Researcher: The target is a bacterial DUF2203 family protein: MRVFTLKEARDLLVKIKPIAEDIRHKKEELRNLYEELNAQEDELEQMYVKTRIKELEAQIKRHLARIEELGGVIKGLDPLLVDFLSEHNGRYIWLCWKEDEETIMYWHELNEGFAGRRPVEELEESETLF

The starting nanobody, numbered sequentially along its chain, is: EVQLVESGGGLVQAGGSLRLSCVASGIKLYLNRMAWYRQPPGNERDWVATILLGITKYADSVKGRFTVSRDNAKNTLYLQMNSLEPEDTATYYCWDAMNGIWGQGTLVTVSS

Modeller: All structures and outcomes here are computed predictions, so real binding may differ.

Researcher: True or false: Gly54Leu with Gly100Asn weakens the nanobody's predicted binding.

Modeller: True, by a large margin. Both glycines only graze the target. In CDR2, Leu54 now rests against target Glu57 and Ala58, while in CDR3, Asn100 meets target Glu112 and hydrogen bonds to the Asn111 backbone. Glycine's small size or flexibility may matter more than these additions, though neither mutation can be blamed individually.

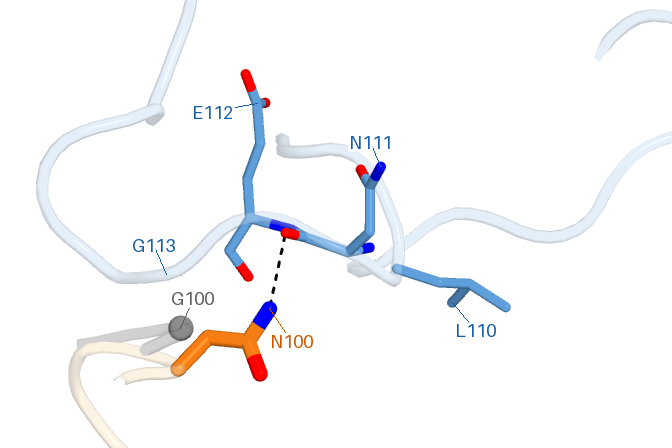
Gly100Asn near target Leu110 to Gly113, with the old side chain gray, the new one orange and target residues blue. Throughout, dashed lines are the polar contacts of just the one model drawn; the description keeps to bonds found in a majority of the models.

Researcher: Does Asn32Ser in CDR1 improve binding?

Modeller: No, predicted binding worsens. Either residue only brushes target Lys75 and Gly76, so local contacts explain little. Elsewhere, binder Leu52 gains target Leu77, but binder Met98 loses target Lys75 and Pro79, suggesting an indirect cost.

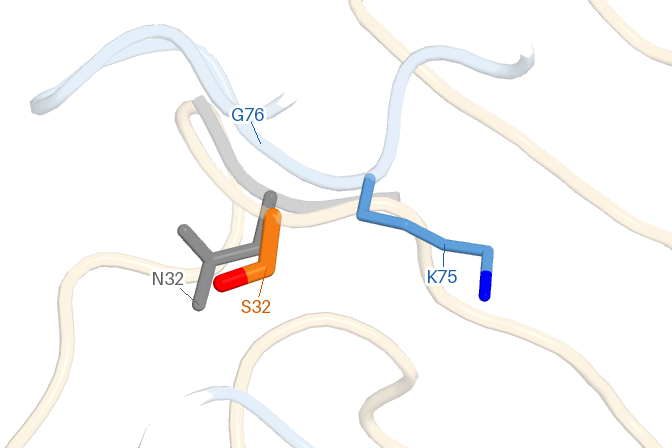
Asn32Ser beside target Lys75 and Gly76.

Researcher: Could Gly100Asp alone cost the binder some grip?

Modeller: Yes, the modelled grip loosens greatly. Where glycine skims the target's Asn111 to Gly113 loop, aspartate presses against its Glu112, and binder Met98 loses target Lys75. Neighbouring negative charges may repel, or the position may tolerate side chains poorly.

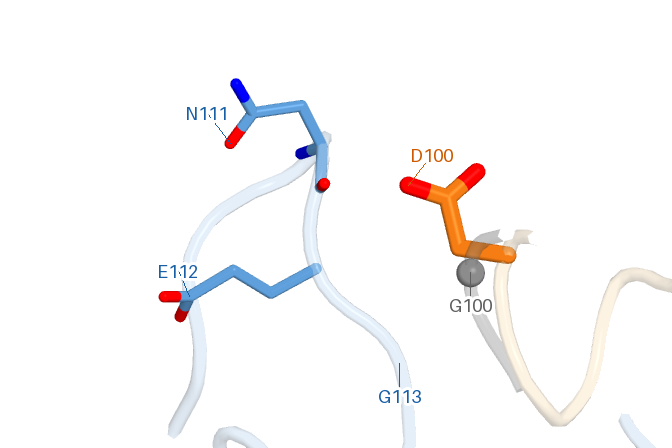
Gly100Asp beside target Asn111, Glu112 and Gly113.

Researcher: True or false: Met98Asn with Gly100Asn, both in CDR3, makes a weaker binder.

Modeller: True, it is predicted to be far weaker. Met98 lies across target Lys75, Gly76, Pro79 and Leu81 and bonds backbone to backbone with Phe114. Asn98 instead hydrogen bonds to the target's Asp78 backbone, while Asn100 finds no lasting partner. The pose shifts, and binder Arg33 loses its salt bridge to target Glu68. Lost hydrophobic contact plausibly contributes.

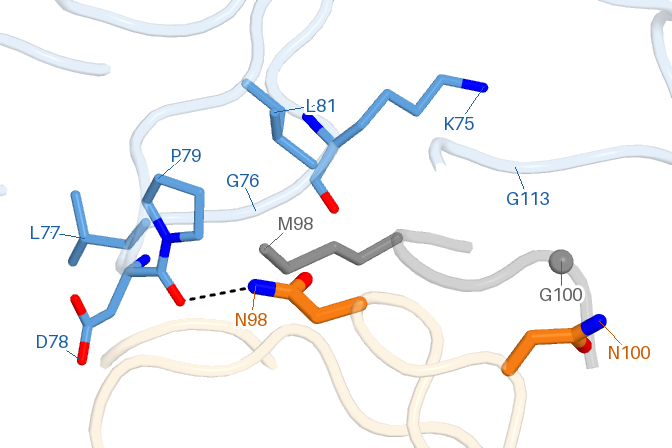
Met98Asn and Gly100Asn with target Lys75 to Pro79, Leu81 and Gly113.

Researcher: Does Tyr30Trp with Met98Val improve binding?

Modeller: No, it is expected to bind worse. In CDR1, Tyr30 leans on target Tyr34 and hydrogen bonds to Glu57, whereas tryptophan, lacking the hydroxyl, holds neither. The shorter Val98 retains target Leu81 and the Phe114 backbone bond but loses Lys75, Gly76 and Pro79. Either mutation could be responsible.

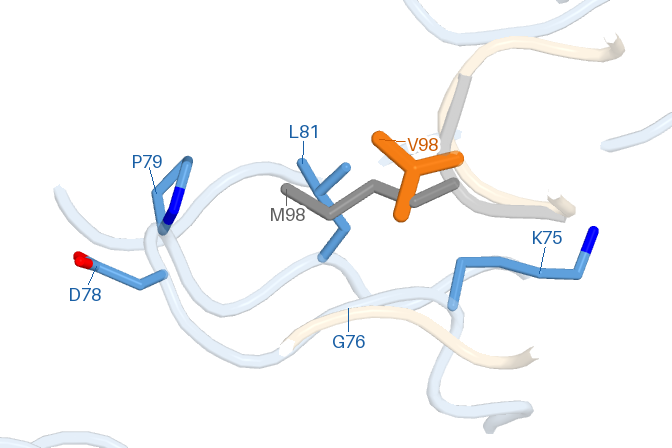
Met98Val among target Lys75, Gly76, Pro79 and Leu81.

Researcher: Could Arg33Tyr with Leu53Phe loosen the grip?

Modeller: Yes, the predicted loss is large. In the parent, still the starting design, CDR1's Arg33 pairs with target Glu68 and bonds to the Ile74 and Lys75 backbones. CDR2's Leu53 nestles against target Ile60, Lys61 and Leu77. Tyrosine cannot form that salt bridge, but the variant has no reliable placement, so its contacts cannot identify the cause.

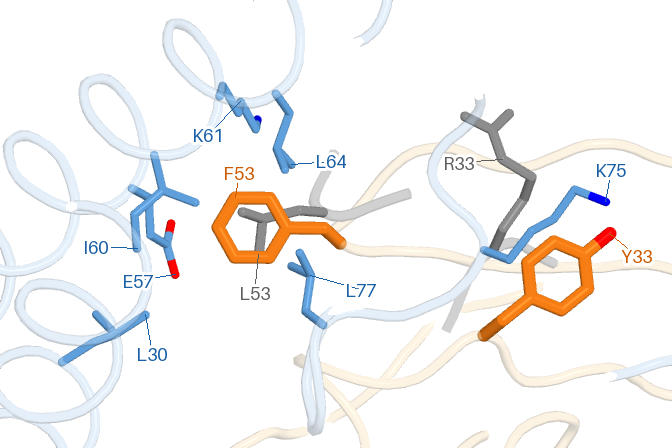
Arg33Tyr and Leu53Phe with target Ile60, Lys61, Leu64, Lys75 and Leu77.

Researcher: True or false: Ala97Leu with Gly100Leu weakens binding.

Modeller: True, computed binding is much weaker. The parent's small CDR3 residues both sit lightly against target Glu112 and Gly113. Leucines might crowd that loop, although the variant's pose is too uncertain to tell.

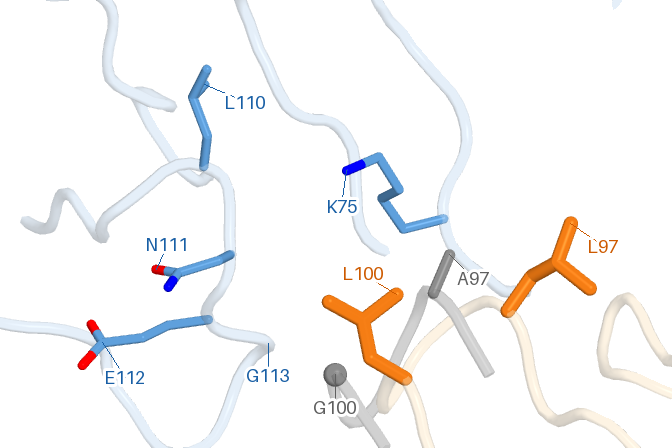
Ala97Leu and Gly100Leu near target Lys75 and Leu110 to Gly113.

Researcher: Does Ala97Leu improve binding when paired with Gly100Asp?

Modeller: No, the prediction is far worse than the parent's, with no dependable pose. Small residues again give way to bulk, now with negative charge near target Glu112. Gly100Asp is already damaging alone, so the share due to Ala97Leu is unknown.

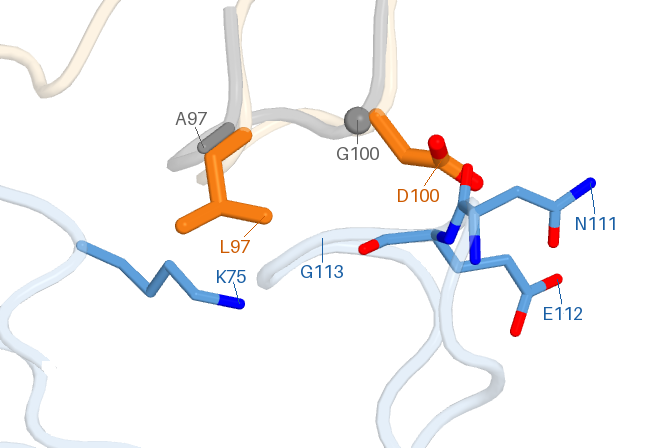
Ala97Leu and Gly100Asp laid onto the parent's pose, near target Lys75 and Asn111 to Gly113.

Researcher: Could Leu53Val cost some grip?

Modeller: No, the modelled grip stays about the same. Valine gives up target Ile60 and Lys61, keeps Leu77 and picks up Leu64. One hydrophobic contact seems to compensate for others, and the parent stays unchanged.

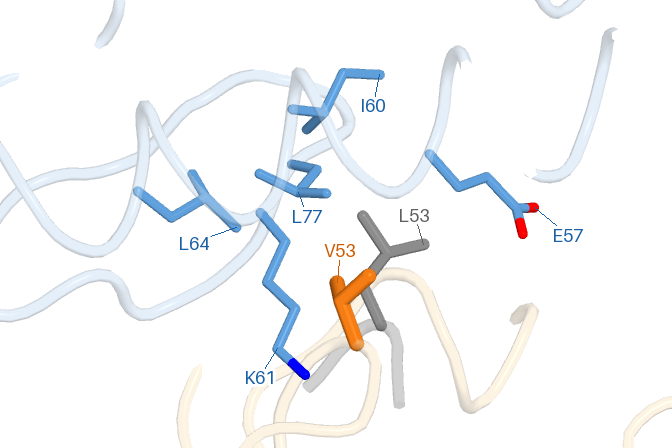
Leu53Val among target Ile60, Lys61, Leu64 and Leu77.

Researcher: True or false: Tyr30Lys with Met98Asn makes a weaker binder.

Modeller: True, predicted binding falls sharply. Lys30 hardly reaches target Tyr34 and lacks tyrosine's bond to Glu57. Asn98 keeps target Lys75 and the Phe114 backbone bond but loses Gly76, Pro79 and Leu81. Both positions surrender nonpolar contact, which probably contributes.

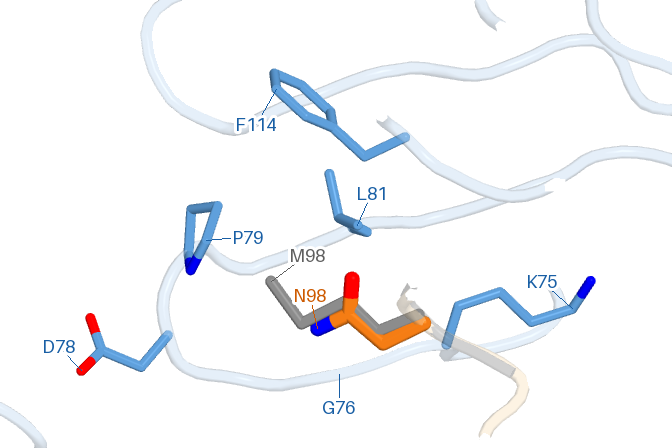
Met98Asn near target Lys75, Pro79, Leu81 and Phe114.

Researcher: Does Leu52Arg in CDR2 improve binding?

Modeller: No, it is computed to be far worse. Leucine sits against target Leu64 and Ile74, a hydrophobic patch where burying a long, charged side chain is probably costly. The variant cannot be placed with confidence.

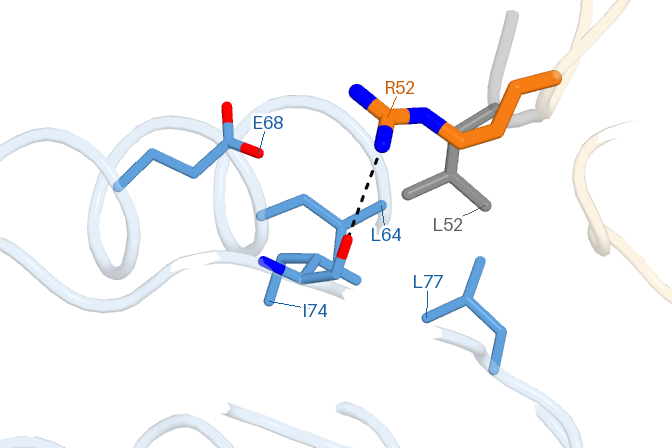
Leu52Arg beside target Leu64, Glu68, Ile74 and Leu77.

Researcher: Could Arg33Leu with Leu53Pro reduce the binder's hold?

Modeller: Yes, the expected hold is far looser, and no trustworthy pose emerges. Leucine cannot reproduce arginine's salt bridge to target Glu68, and proline may distort CDR2 where it meets target Ile60, Lys61 and Leu77. Their effects cannot be separated.

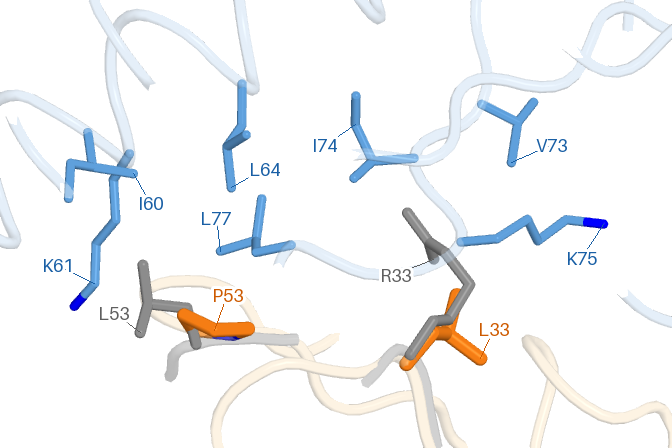
Arg33Leu and Leu53Pro laid onto the parent's pose, near target Ile60, Lys61, Ile74, Lys75 and Leu77.

Researcher: True or false: Met98Phe weakens binding.

Modeller: False, predicted binding strengthens, and this variant becomes the parent. Phenylalanine keeps methionine's contacts with target Lys75, Pro79 and Leu81 and the backbone bond to Phe114, and now also rests against Phe114. The aromatic ring seems to fill this largely nonpolar site better, although it loses target Gly76 and binder Tyr30 leaves target Tyr34.

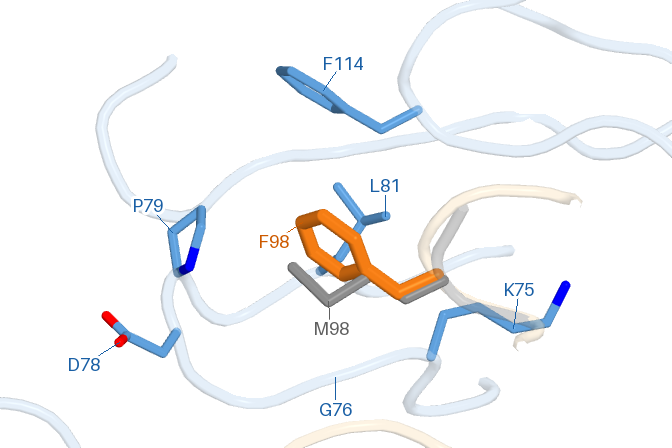
Met98Phe among target Lys75, Pro79, Leu81 and Phe114.

Researcher: Does Asn99Glu in CDR3 improve on that parent?

Modeller: No, modelled binding worsens. Asparagine only skims target Gly113 and Phe114, while glutamate hydrogen bonds to the Ala115 backbone. However, binder Trp95 loses target Asn111. That loss, or the cost of stripping water from a charged group, may outweigh the new bond.

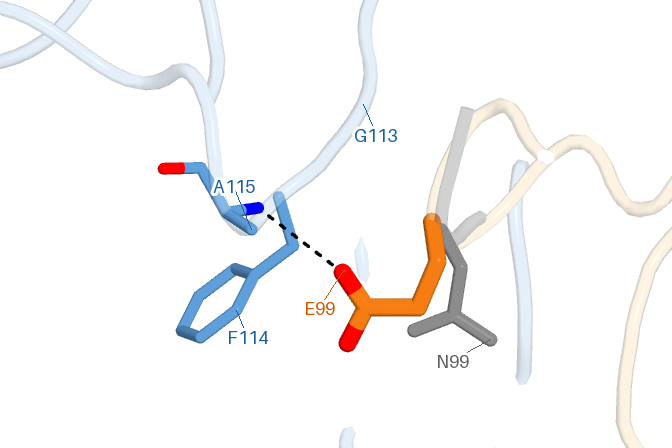
Asn99Glu beside target Gly113, Phe114 and Ala115.

Researcher: Could Trp95Leu, also in CDR3, cost some grip?

Modeller: Yes, the predicted grip loosens a great deal. Tryptophan lies against target Asn111, whereas leucine makes no persistent contact. Binder Leu53 also loses its packing and backbone hydrogen bond with target Lys61, so the large ring may help seat the wider interface.

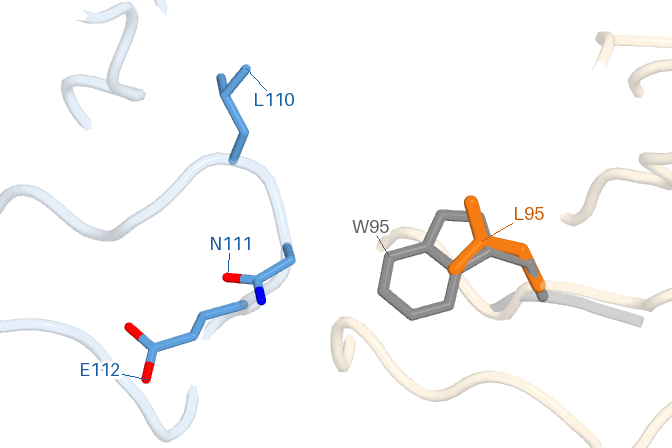
Trp95Leu near target Leu110, Asn111 and Glu112.

Researcher: True or false: Leu53Phe by itself makes the parent a weaker binder.

Modeller: False, it is predicted to be stronger, and the mutation is carried forward. Phenylalanine retains target Ile60, Lys61 and Leu77 and adds Glu57 and Leu64, though the backbone bond to Lys61 goes. Binder Ile55 also reaches target Leu64. Broader coverage of the helix probably helps. This points to Arg33Tyr as the problem in the earlier pairing, although that parent differs.

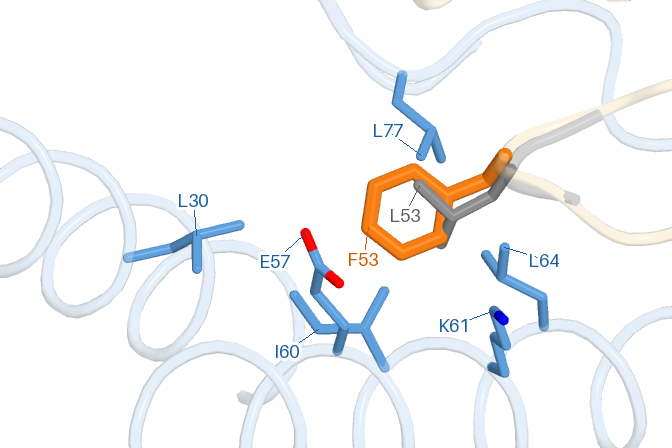
Leu53Phe among target Glu57, Ile60, Lys61, Leu64 and Leu77.

Researcher: Does Arg33Glu improve binding?

Modeller: No, computed binding is worse, and the pose changes. Arginine's links to target Glu68, Ile74 and Lys75 disappear. Glutamate instead meets target Gly76 and Leu77 and bonds to the Leu77 and Asp78 backbones. Reversing the charge probably makes the original position near target Glu68 unfavorable.

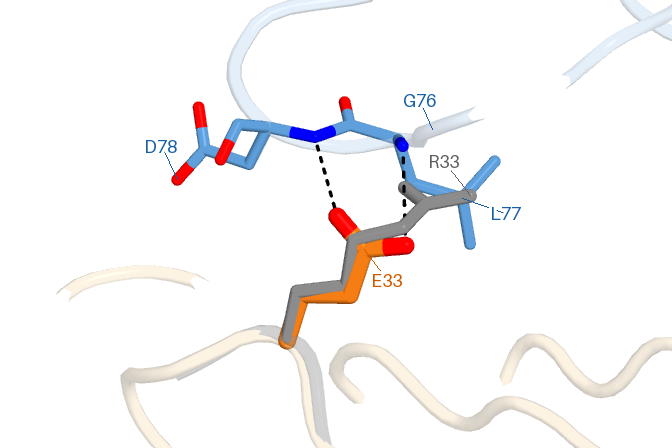
Arg33Glu with the parent laid onto the new pose, near target Gly76, Leu77 and Asp78.

Researcher: Could Leu31Trp with Lys57Arg cost the binder some grip?

Modeller: No, the predicted grip tightens, and both are kept. In CDR1, Trp31 preserves leucine's contacts with target Leu77 and Asp78, including the Leu77 backbone bond, and extends to Lys27. In CDR2, Arg57 loses lysine's salt bridge to target Glu68 and has no stable partner. Elsewhere, binder Tyr30 regains its bond to target Glu57, binder Leu52 gains target Leu77, and binder Ala97 loses target Lys75. Tryptophan's broader surface could explain the gain, but neither mutation is tested alone.

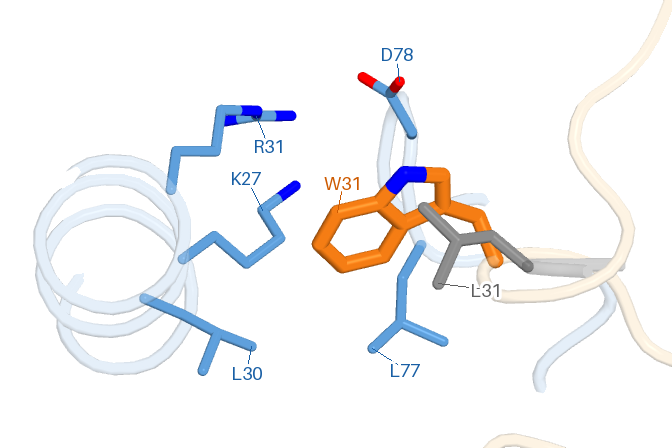
Leu31Trp beside target Lys27, Leu30, Arg31, Leu77 and Asp78.

Researcher: Which design is best overall?

Modeller: The one carrying Leu31Trp, Leu53Phe, Lys57Arg and Met98Phe. It has a confidently modelled interface and is predicted to bind far better than the start: EVQLVESGGGLVQAGGSLRLSCVASGIKLYWNRMAWYRQPPGNERDWVATILFGITRYADSVKGRFTVSRDNAKNTLYLQMNSLEPEDTATYYCWDAFNGIWGQGTLVTVSS

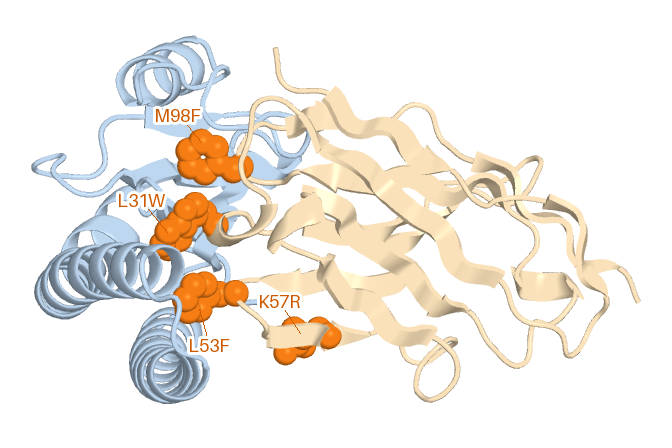
The final complex, with the target pale blue, the binder pale orange and side chains that differ from the start as orange spheres.

Researcher: What does this target want from a binder?

Modeller: The predictions favor broad hydrophobic contact around a polar anchor. Binder Phe53 covers the target's helix around Ile60 and Leu64, supported by binder Leu52 and Ile55, while binder Phe98 sits among target Pro79, Leu81 and Phe114. Binder Arg33 supplies the positive charge facing target Glu68, and binder positions 31, 33 and 98 all bond backbone to backbone with the target.

They also favor keeping the binder's Trp95, Asn32, Asn99 and Gly100. Support for its Tyr30, Trp31 and small Ala97 is less direct, since those positions change only in pairs. They disfavor arginine at binder position 52, acidic residues at 33, 99 and 100, and probably short or polar residues at 98.